Variants of an antibody Fv modelled against a BspA family protein

The target was a BspA family leucine-rich repeat surface protein from Mycoplasma capricolum.

Target sequence (possibly a single domain): MSNWNTSKVTNMSSMFYDAKLFNKNISKWDISHVTNISKMFWGASSFDQDLSKWNTTSVINFASFSDNQNKNFN

Starting Fv, numbered sequentially along each chain: VH: EVQLQQSGPELVKPGASVKISCKASGYTSDGDFMNWVKQSHGKSLEWIGDIYVYSGKTSYNQKFKARATLTVDKSSSTAYMELRSLTSEDSAVYYCVKELDEIKPGDSGYVWGTGTTVTVSS VL: DIVMTQSPASLAVSLGQRATISCRASKSLSLLGLNDLHWYQQKPGQPPKLLIYLASRLQSGVPVRFSGSGSGTDFTLNIHPVEEEDVATYYCQHLFRLPWTFGSGTKLEIK

Predicted starting complex, target first:
Amino acid sequence: MSNWNTSKVTNMSSMFYDAKLFNKNISKWDISHVTNISKMFWGASSFDQDLSKWNTTSVINFASFSDNQNKNFN
Amino acid sequence: EVQLQQSGPELVKPGASVKISCKASGYTSDGDFMNWVKQSHGKSLEWIGDIYVYSGKTSYNQKFKARATLTVDKSSSTAYMELRSLTSEDSAVYYCVKELDEIKPGDSGYVWGTGTTVTVSS
Amino acid sequence: DIVMTQSPASLAVSLGQRATISCRASKSLSLLGLNDLHWYQQKPGQPPKLLIYLASRLQSGVPVRFSGSGSGTDFTLNIHPVEEEDVATYYCQHLFRLPWTFGSGTKLEIK
């Protein structure tokens, strides 16, 4: 999963919605072409990875990205 | 282009229920969410809740949770909001707001319906 | 719930001048270098129309005389120069977490 080629992905909305056990290291994903990350981690209660290096310049919608805003997203 | 057509105005009595429809035309996706918003005359907007088209899973604003029910009919591309136990404070314009799964650059990814006026006569 | 405090409640501005509208959130709307603050214009009998998304990005088809700035908890909508068609009510809104909330609105008039 961490080595997936995401360079052509444009939509990641709800990808880990309610994924209660998900905690894989996806910090190296290329999201430079992603426009929608809304609800991506809403209900993903185990997720705790550093996403501070993500290039979010194409993101248009990040509504309700996570229901736990105190995690290490940075 | 996605467009949302809502059902026509409703005049109802206190204690009754109303069910408002919102029909989508154009491309839709099961990954879309349908949101509902209330606007009382001359006042701001309040989010009522949403429904995930794929699963039918709902989230509600606590203010409305006891009285509102959101549903979708995928075969007709129509979403519904039912509001029960109406009072005069429920007199408002109600909007459906579709949250698009697939967003193009330059587009917000949100499409507003035409609005449905509900009048609760005392 | 995140409380959105909008000011002023009403504003009268001469044609060609600058209108400035403020919005303050009770909690930071910043994450991953993004600010989840949006500005809407609403004319009577119409749905709200998006002007600015993510604090500062101009919606396609919106005149460049509309601009947004700010980050975190404090945001500003500017209209310069003000034109007659700008008579409307303006709302800020966040989508940061559920429930989504709106500011109380600012009614803009021409004096």

All structures and binding effects were computed predictions, not measurements.

(1) The predicted affinity of the VH Ile103Met variant came out about even with that of the parent sequence, meaning the best design so far. In CDR-H3, methionine lay against target Asn36, Ile60 and Asn61 just as isoleucine had, while VH Asp101 lost its hydrogen bond to target Ser13. The more flexible side chain apparently added nothing, and the swap was not kept.

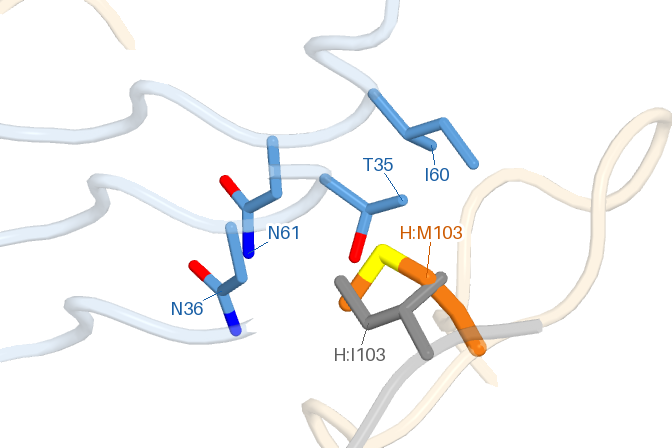
VH Ile103Met (old side chain gray, new one orange) with target Thr35, Asn36, Ile60 and Asn61 (blue). In every panel, a dashed line is a polar contact in that particular model; the description keeps to bonds found in a majority of the models.

(2) VL Asp36Tyr seemed to diminish predicted affinity sharply and was discarded. The CDR-L1 aspartate had rested against target Phe62, whereas the variant could not be modelled in a reliable pose. A bulky ring may not have fitted there, although no contacts were available to confirm this.

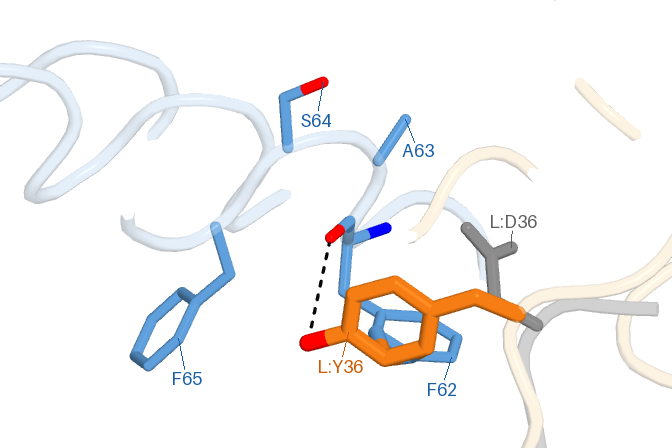
VL Asp36Tyr with target Phe62, Ala63, Ser64 and Phe65.

(3) In a word, the predicted effect of VH Glu102Ala was neutral. Glutamate and alanine each only grazed target Asn11, which suggested that this CDR-H3 carboxylate contributed little in the starting loop. Glutamate was retained.

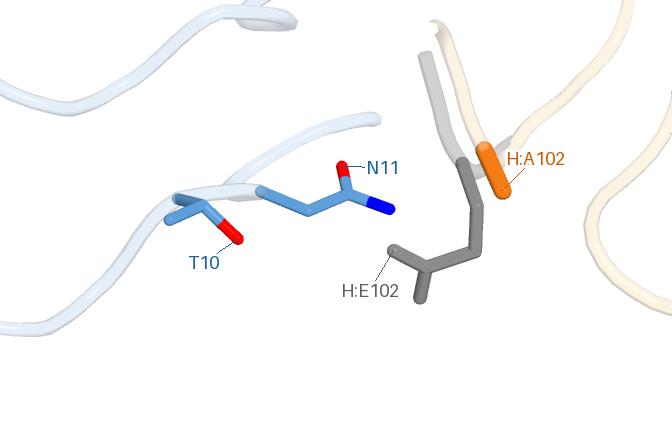
VH Glu102Ala with target Thr10 and Asn11.

(4) What VL Leu31Met did to this binder was to leave its modelled affinity essentially unchanged. Either side chain reached from CDR-L1 to target Phe65 and Phe73, as might be expected of similarly sized nonpolar groups facing aromatic rings. The parent sequence stood.

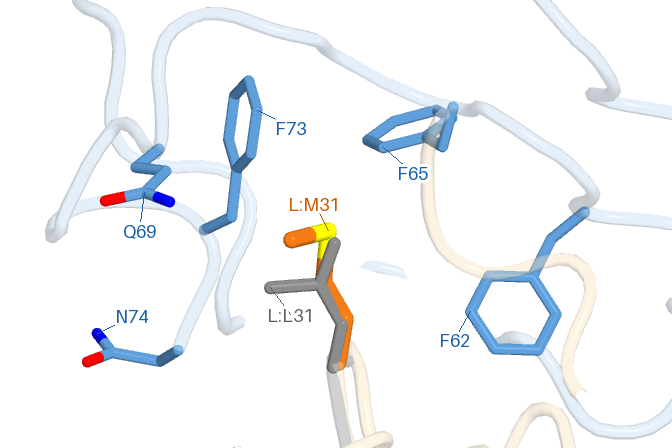
VL Leu31Met with target Phe62, Phe65, Gln69, Phe73 and Asn74.

(5) For the variant VL Leu32Phe, the computed verdict was neutral for binding. Phenylalanine preserved this CDR-L1 position's contacts with target Leu51, Phe65 and Phe73 and its backbone hydrogen bond to target Thr56, and added packing against target Ile37 and Thr56. Gains elsewhere included a salt bridge from VH Asp50 to target Lys39, but VH Glu99 and VH Asp101 lost hydrogen bonds. These changes may have cancelled, and the swap was not kept.

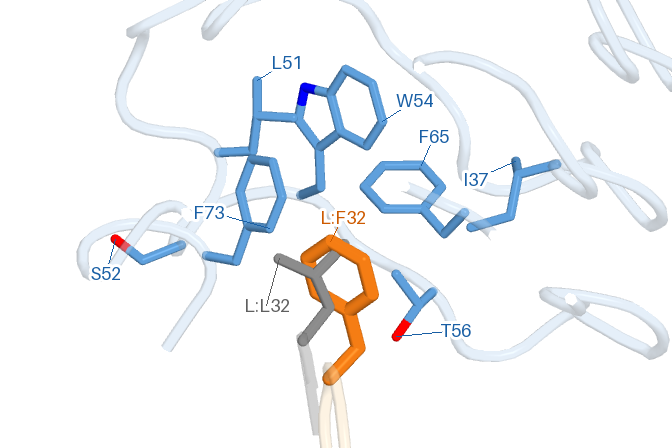
VL Leu32Phe with target Ile37, Leu51, Ser52, Trp54, Thr56, Phe65 and Phe73.

(6) VH Asp101Ser + VL Arg97Glu was, by prediction, a probable improvement, and it became the parent sequence. In CDR-H3, serine kept the backbone hydrogen bonds to target Asn11 and Asn36 but gave up aspartate's side-chain bonds to target Asn11 and Ser13. In CDR-L3, glutamate leaned on target Trp42 as arginine had, despite the reversed charge. The contacts did not explain the gain, and neither swap could be credited alone.

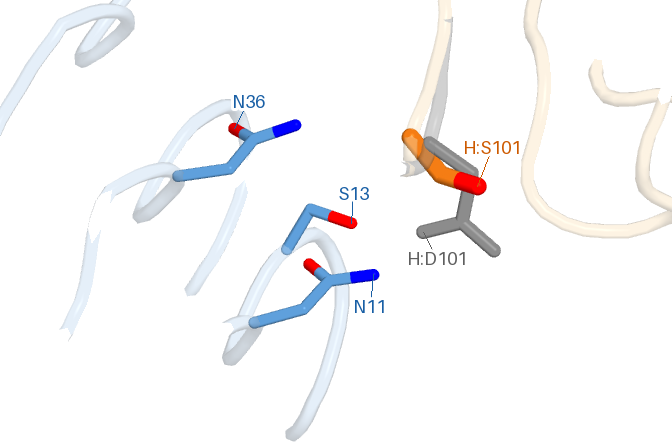
VH Asp101Ser with target Asn11, Ser13 and Asn36.

(7) Set against the parent sequence, the predicted affinity of VL Asp36Leu came out far behind. Leucine still met target Phe62, but VL Phe96 lost its contact with that ring, and new contacts, including one from VL Leu31 to the same ring, evidently did not compensate. Together with the tyrosine result, this suggested that VL position 36 needed a small polar or acidic side chain despite its aromatic neighbour. Aspartate stayed.

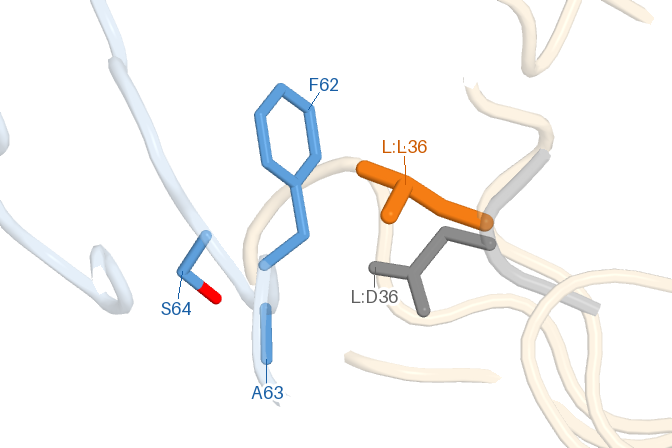
VL Asp36Leu with target Phe62, Ala63 and Ser64.

(8) VH Lys57Asn + VL Leu31Pro appeared to weaken modelled binding greatly and was dropped. In CDR-H2, asparagine lost lysine's salt bridge to target Asp18 and most of its contact with target Tyr17. Proline touched target Phe62 instead of the target Phe65 and Phe73 that leucine had covered, and VL Phe96 parted from target Phe62. The lost charge pair, the lost nonpolar packing or both could have been responsible.

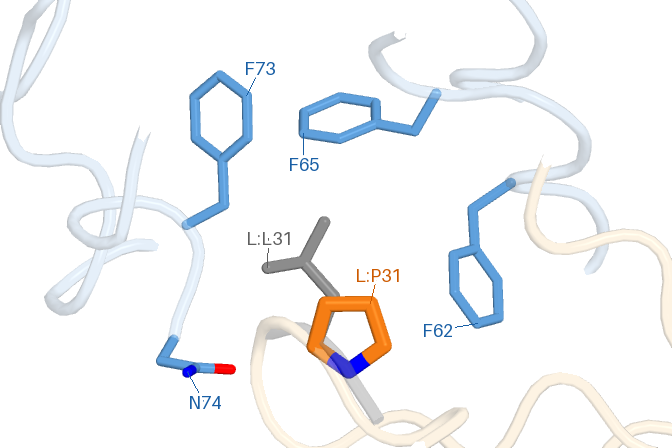
VL Leu31Pro with target Phe62, Phe65, Phe73 and Asn74.

(9) Summed up in a word, the prediction for VH Ser101Thr + VH Tyr110Gln was neutral. Threonine retained the backbone hydrogen bonds to target Asn11 and Asn36 and added a side-chain bond to the former. Further along CDR-H3, glutamine found no lasting partner, whereas tyrosine had both touched and hydrogen-bonded to target Asn61. The effects may have offset each other or each been small, and neither swap was kept.

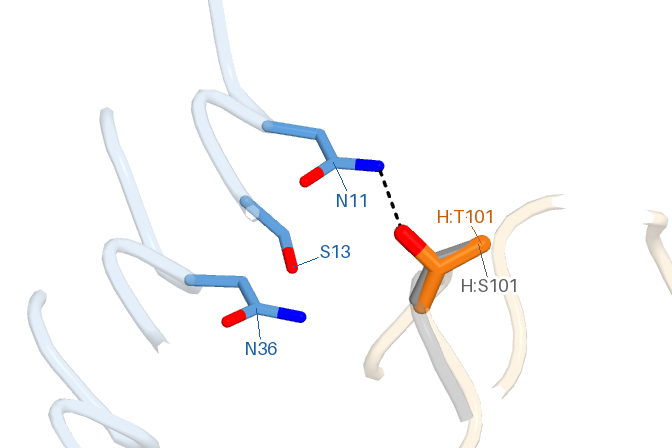
VH Ser101Thr with target Asn11, Ser13 and Asn36.

(10) VL Leu29Tyr was a probable impairment of predicted binding, and a large one. Leucine in CDR-L1 had only brushed target Phe62, and tyrosine only brushed target Gln69. Among other shifts, VL Trp100 lost its hydrogen bond to target Ser64, while VL Phe96 gained a backbone bond to that residue. Direct contacts did not account for the penalty, which might have reflected a role for leucine in shaping its loop. The swap was rejected.

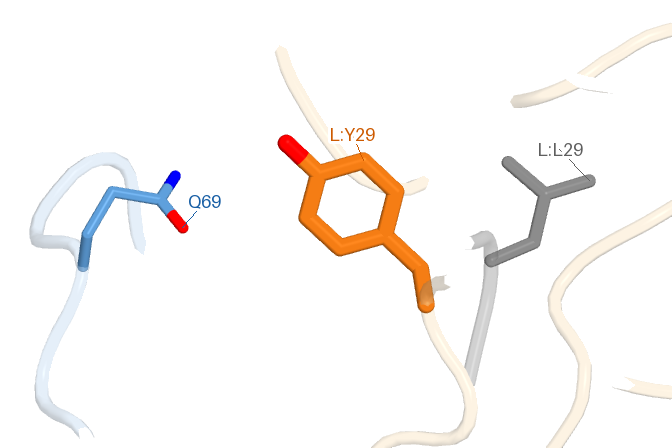
VL Leu29Tyr with target Gln69.

(11) The effect of VH Lys57Arg + VL Leu54Ser on this binder was to lower its predicted affinity. Arginine reproduced lysine's contact with target Tyr17 and salt bridge to target Asp18. Serine in CDR-L2 scarcely reached target Ile60 and Phe62, which leucine had covered, and VL Phe96 also lost target Phe62. Reduced nonpolar packing seemed the likelier cause, although the swaps were not tested separately. Both were dropped.

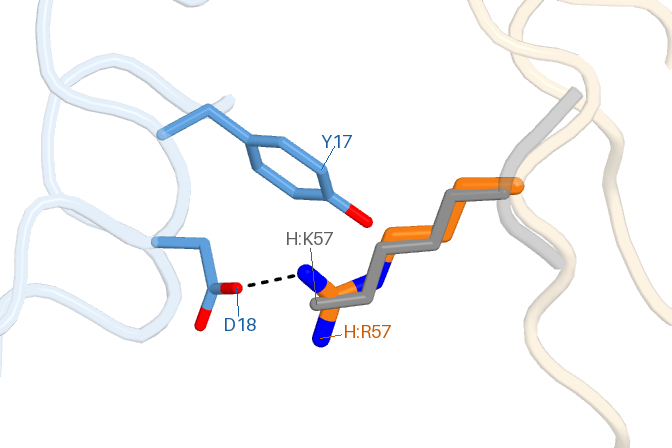
VH Lys57Arg with target Tyr17 and Asp18.

(12) For VH Tyr110Phe + VL Leu29Arg, the computed verdict was destabilizing for binding. Phenylalanine stayed against target Asn61 but lacked the hydroxyl to bond with it. Arginine hydrogen-bonded to the backbone of target Asn68, where leucine had merely skimmed target Phe62. Despite gains elsewhere, VL Leu32 lost its backbone bond to target Thr56 and its contact with target Phe65. A disturbed CDR-L1 was a plausible but unisolated cause, and the parent sequence stood.

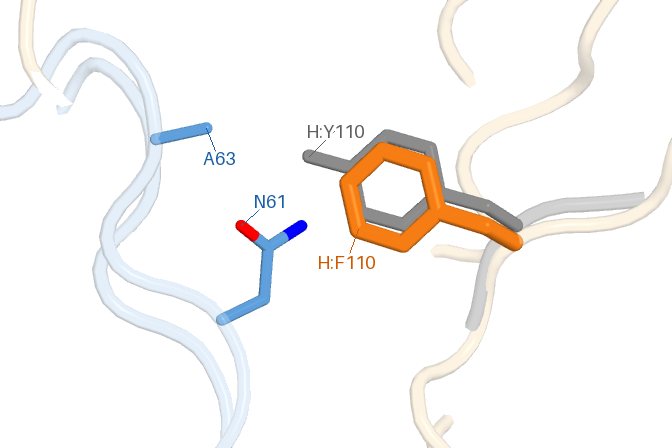
VH Tyr110Phe with target Asn61 and Ala63.

(13) The expected affinity of VH Ile103Asn + VL Arg57Asn came out roughly level with that of the parent sequence. The VH swap traded packing against target Asn36, Ile60 and Asn61 for a hydrogen bond to target Asn36. The VL swap, in CDR-L2, removed a hydrogen bond to the backbone of target Val59 and left no persistent contact. Neither original side chain appeared indispensable, but both were retained.

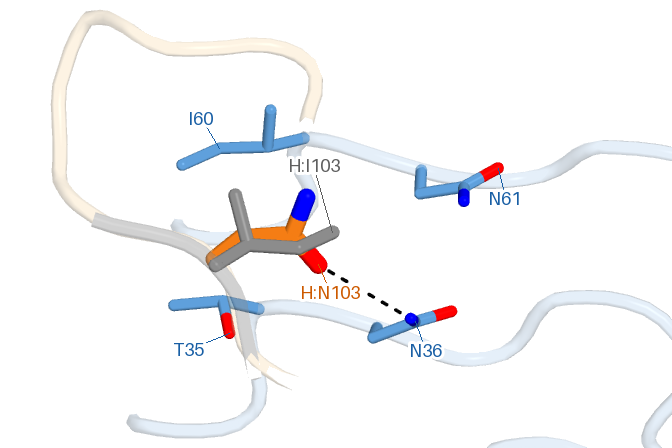
VH Ile103Asn with target Thr35, Asn36, Ile60 and Asn61.

(14) VH Ile103Pro + VH Tyr110Phe seemed to enhance predicted affinity, and both swaps were carried forward. Proline kept contact with target Ile60 and exchanged target Asn36 and Asn61 for Thr35, while phenylalanine lost the hydrogen bond to target Asn61 and hardly met it. VH Glu102 gained a hydrogen bond to target Thr10, VL Trp100 settled against target Ala63, and VH Ser101 lost its backbone bond to target Asn11. Proline restricts the backbone and may have favored a better-fitting CDR-H3, but it was not tested alone.

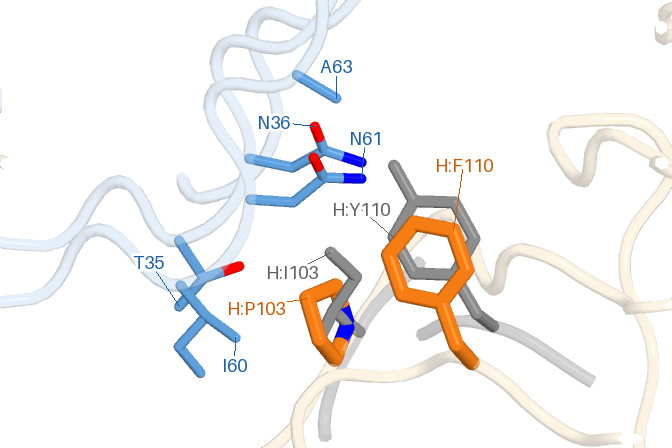
VH Ile103Pro + VH Tyr110Phe with target Thr35, Asn36, Ile60, Asn61 and Ala63.

(15) In brief, the prediction for VH Phe110Leu was much worse, and phenylalanine stayed. The faint contact with target Asn61 disappeared, and VL Trp100 lost its packing against target Ala63 and its hydrogen bond to target Ser64. The ring may have supported neighbouring binder residues in this parent sequence. Any such need apparently depended on context, since glutamine had been tolerated in variant 9.

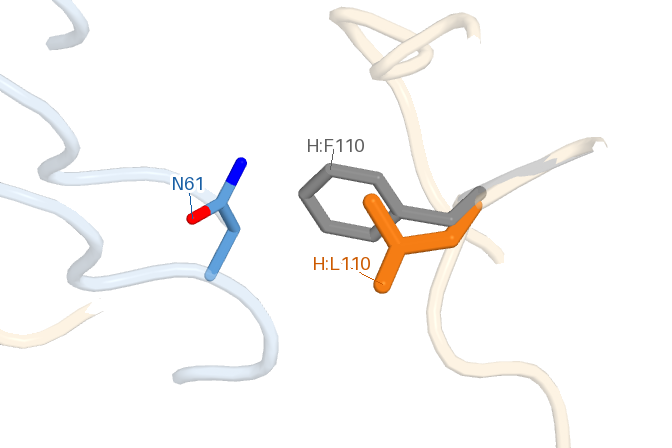
VH Phe110Leu with target Asn61.

(16) Modelled on the target, VL Leu98Tyr was a probable improvement, and it entered the parent sequence. Leucine in CDR-L3 had lain against target Trp42, and tyrosine kept that contact while extending to target Ser64. An aromatic ring with a polar tip plausibly suited a surface made of an indole beside a small polar residue.

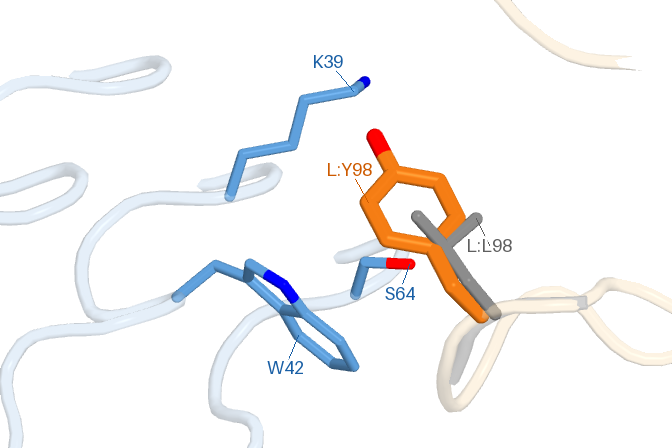
VL Leu98Tyr with target Lys39, Trp42 and Ser64.

(17) What VL Lys27Arg did was to keep predicted affinity about the same. Both side chains were positively charged and made only glancing contact with target Gln69, consistent with a peripheral position in CDR-L1. Lysine was retained.

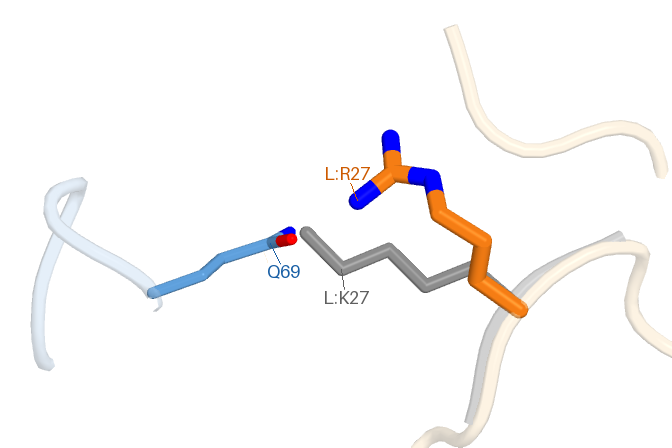
VL Lys27Arg with target Gln69.

(18) For VL Leu32Phe, now made in the updated parent sequence, the computed verdict was neutral for binding. Phenylalanine maintained the contacts with target Leu51, Thr56 and Phe65, including the backbone hydrogen bond, and added target Ile37. VL Leu31 gained contact with target Phe62, while VL Leu34 lost target Thr56. The larger residue seemed to redistribute packing without improving it, and it was not kept.

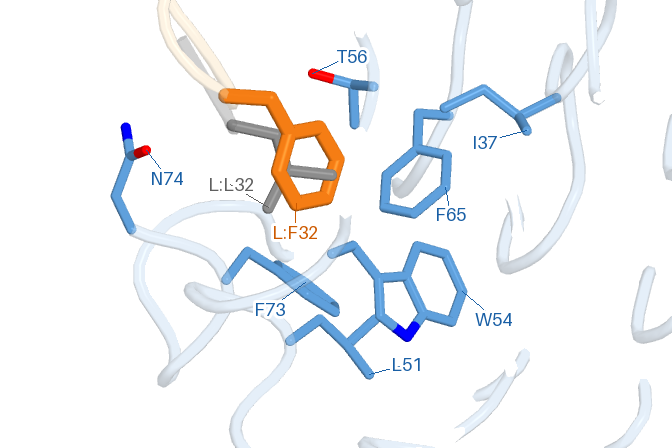
VL Leu32Phe with target Ile37, Leu51, Trp54, Thr56, Phe65, Phe73 and Asn74.

The best design overall was variant 16, which carried VH Asp101Ser + VH Ile103Pro + VH Tyr110Phe + VL Arg97Glu + VL Leu98Tyr. It was predicted to bind far better than the starting Fv, and its interface was modelled with confidence.

Final sequence: VH: EVQLQQSGPELVKPGASVKISCKASGYTSDGDFMNWVKQSHGKSLEWIGDIYVYSGKTSYNQKFKARATLTVDKSSSTAYMELRSLTSEDSAVYYCVKELSEPKPGDSGFVWGTGTTVTVSS VL: DIVMTQSPASLAVSLGQRATISCRASKSLSLLGLNDLHWYQQKPGQPPKLLIYLASRLQSGVPVRFSGSGSGTDFTLNIHPVEEEDVATYYCQHLFEYPWTFGSGTKLEIK

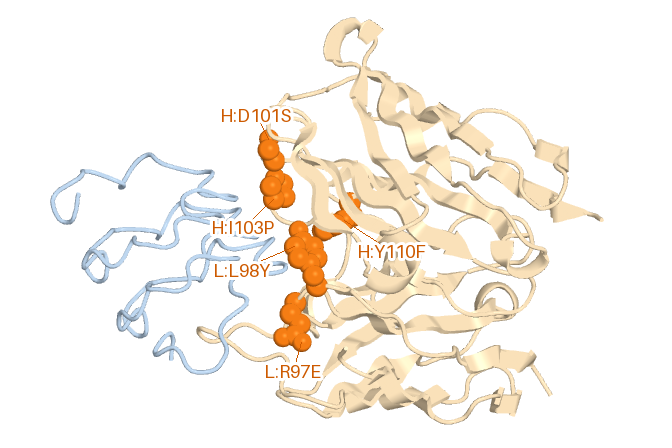
The final complex, with the target pale blue, the binder pale orange and the side chains that differ from the start as orange spheres.

Overall, the predictions favored nonpolar VL side chains over the target's hydrophobic loop residues. VL Leu31 and Leu32 together covered target Leu51, Phe65 and Phe73, with methionine and phenylalanine, respectively, as equivalent alternatives. VL Leu34, Tyr53, Leu54 and Phe96 covered target Val59, Ile60 and Phe62. Backbone hydrogen bonds to target Thr56 and Ser64 accompanied this packing, as did the contacts of VL Trp100 with target Ala63 and Ser64. Tyrosine at VL 98, against target Trp42 and Ser64, was the only gain traced to a single swap.

On the more polar VH side, the favored designs paired a positive residue at VH 57 with target Asp18, and VH Glu99 with target Lys39, while CDR-H3 hydrogen-bonded to target Thr10, Asn36 and Asn61. VH Ser101 with VL Glu97, and VH Pro103 with VH Phe110, were favored as pairs.

The predictions disfavored tyrosine or leucine in place of VL Asp36, tyrosine in place of VL Leu29, and leucine in place of VH Phe110, even though the last two positions hardly met the target. They also went against paired swaps that included arginine at VL 29, proline at VL 31, serine at VL 54 or asparagine at VH 57. Every variant in which VL Phe96 was seen to leave target Phe62 had weaker predicted binding, so the models favored keeping the packing around that ring intact.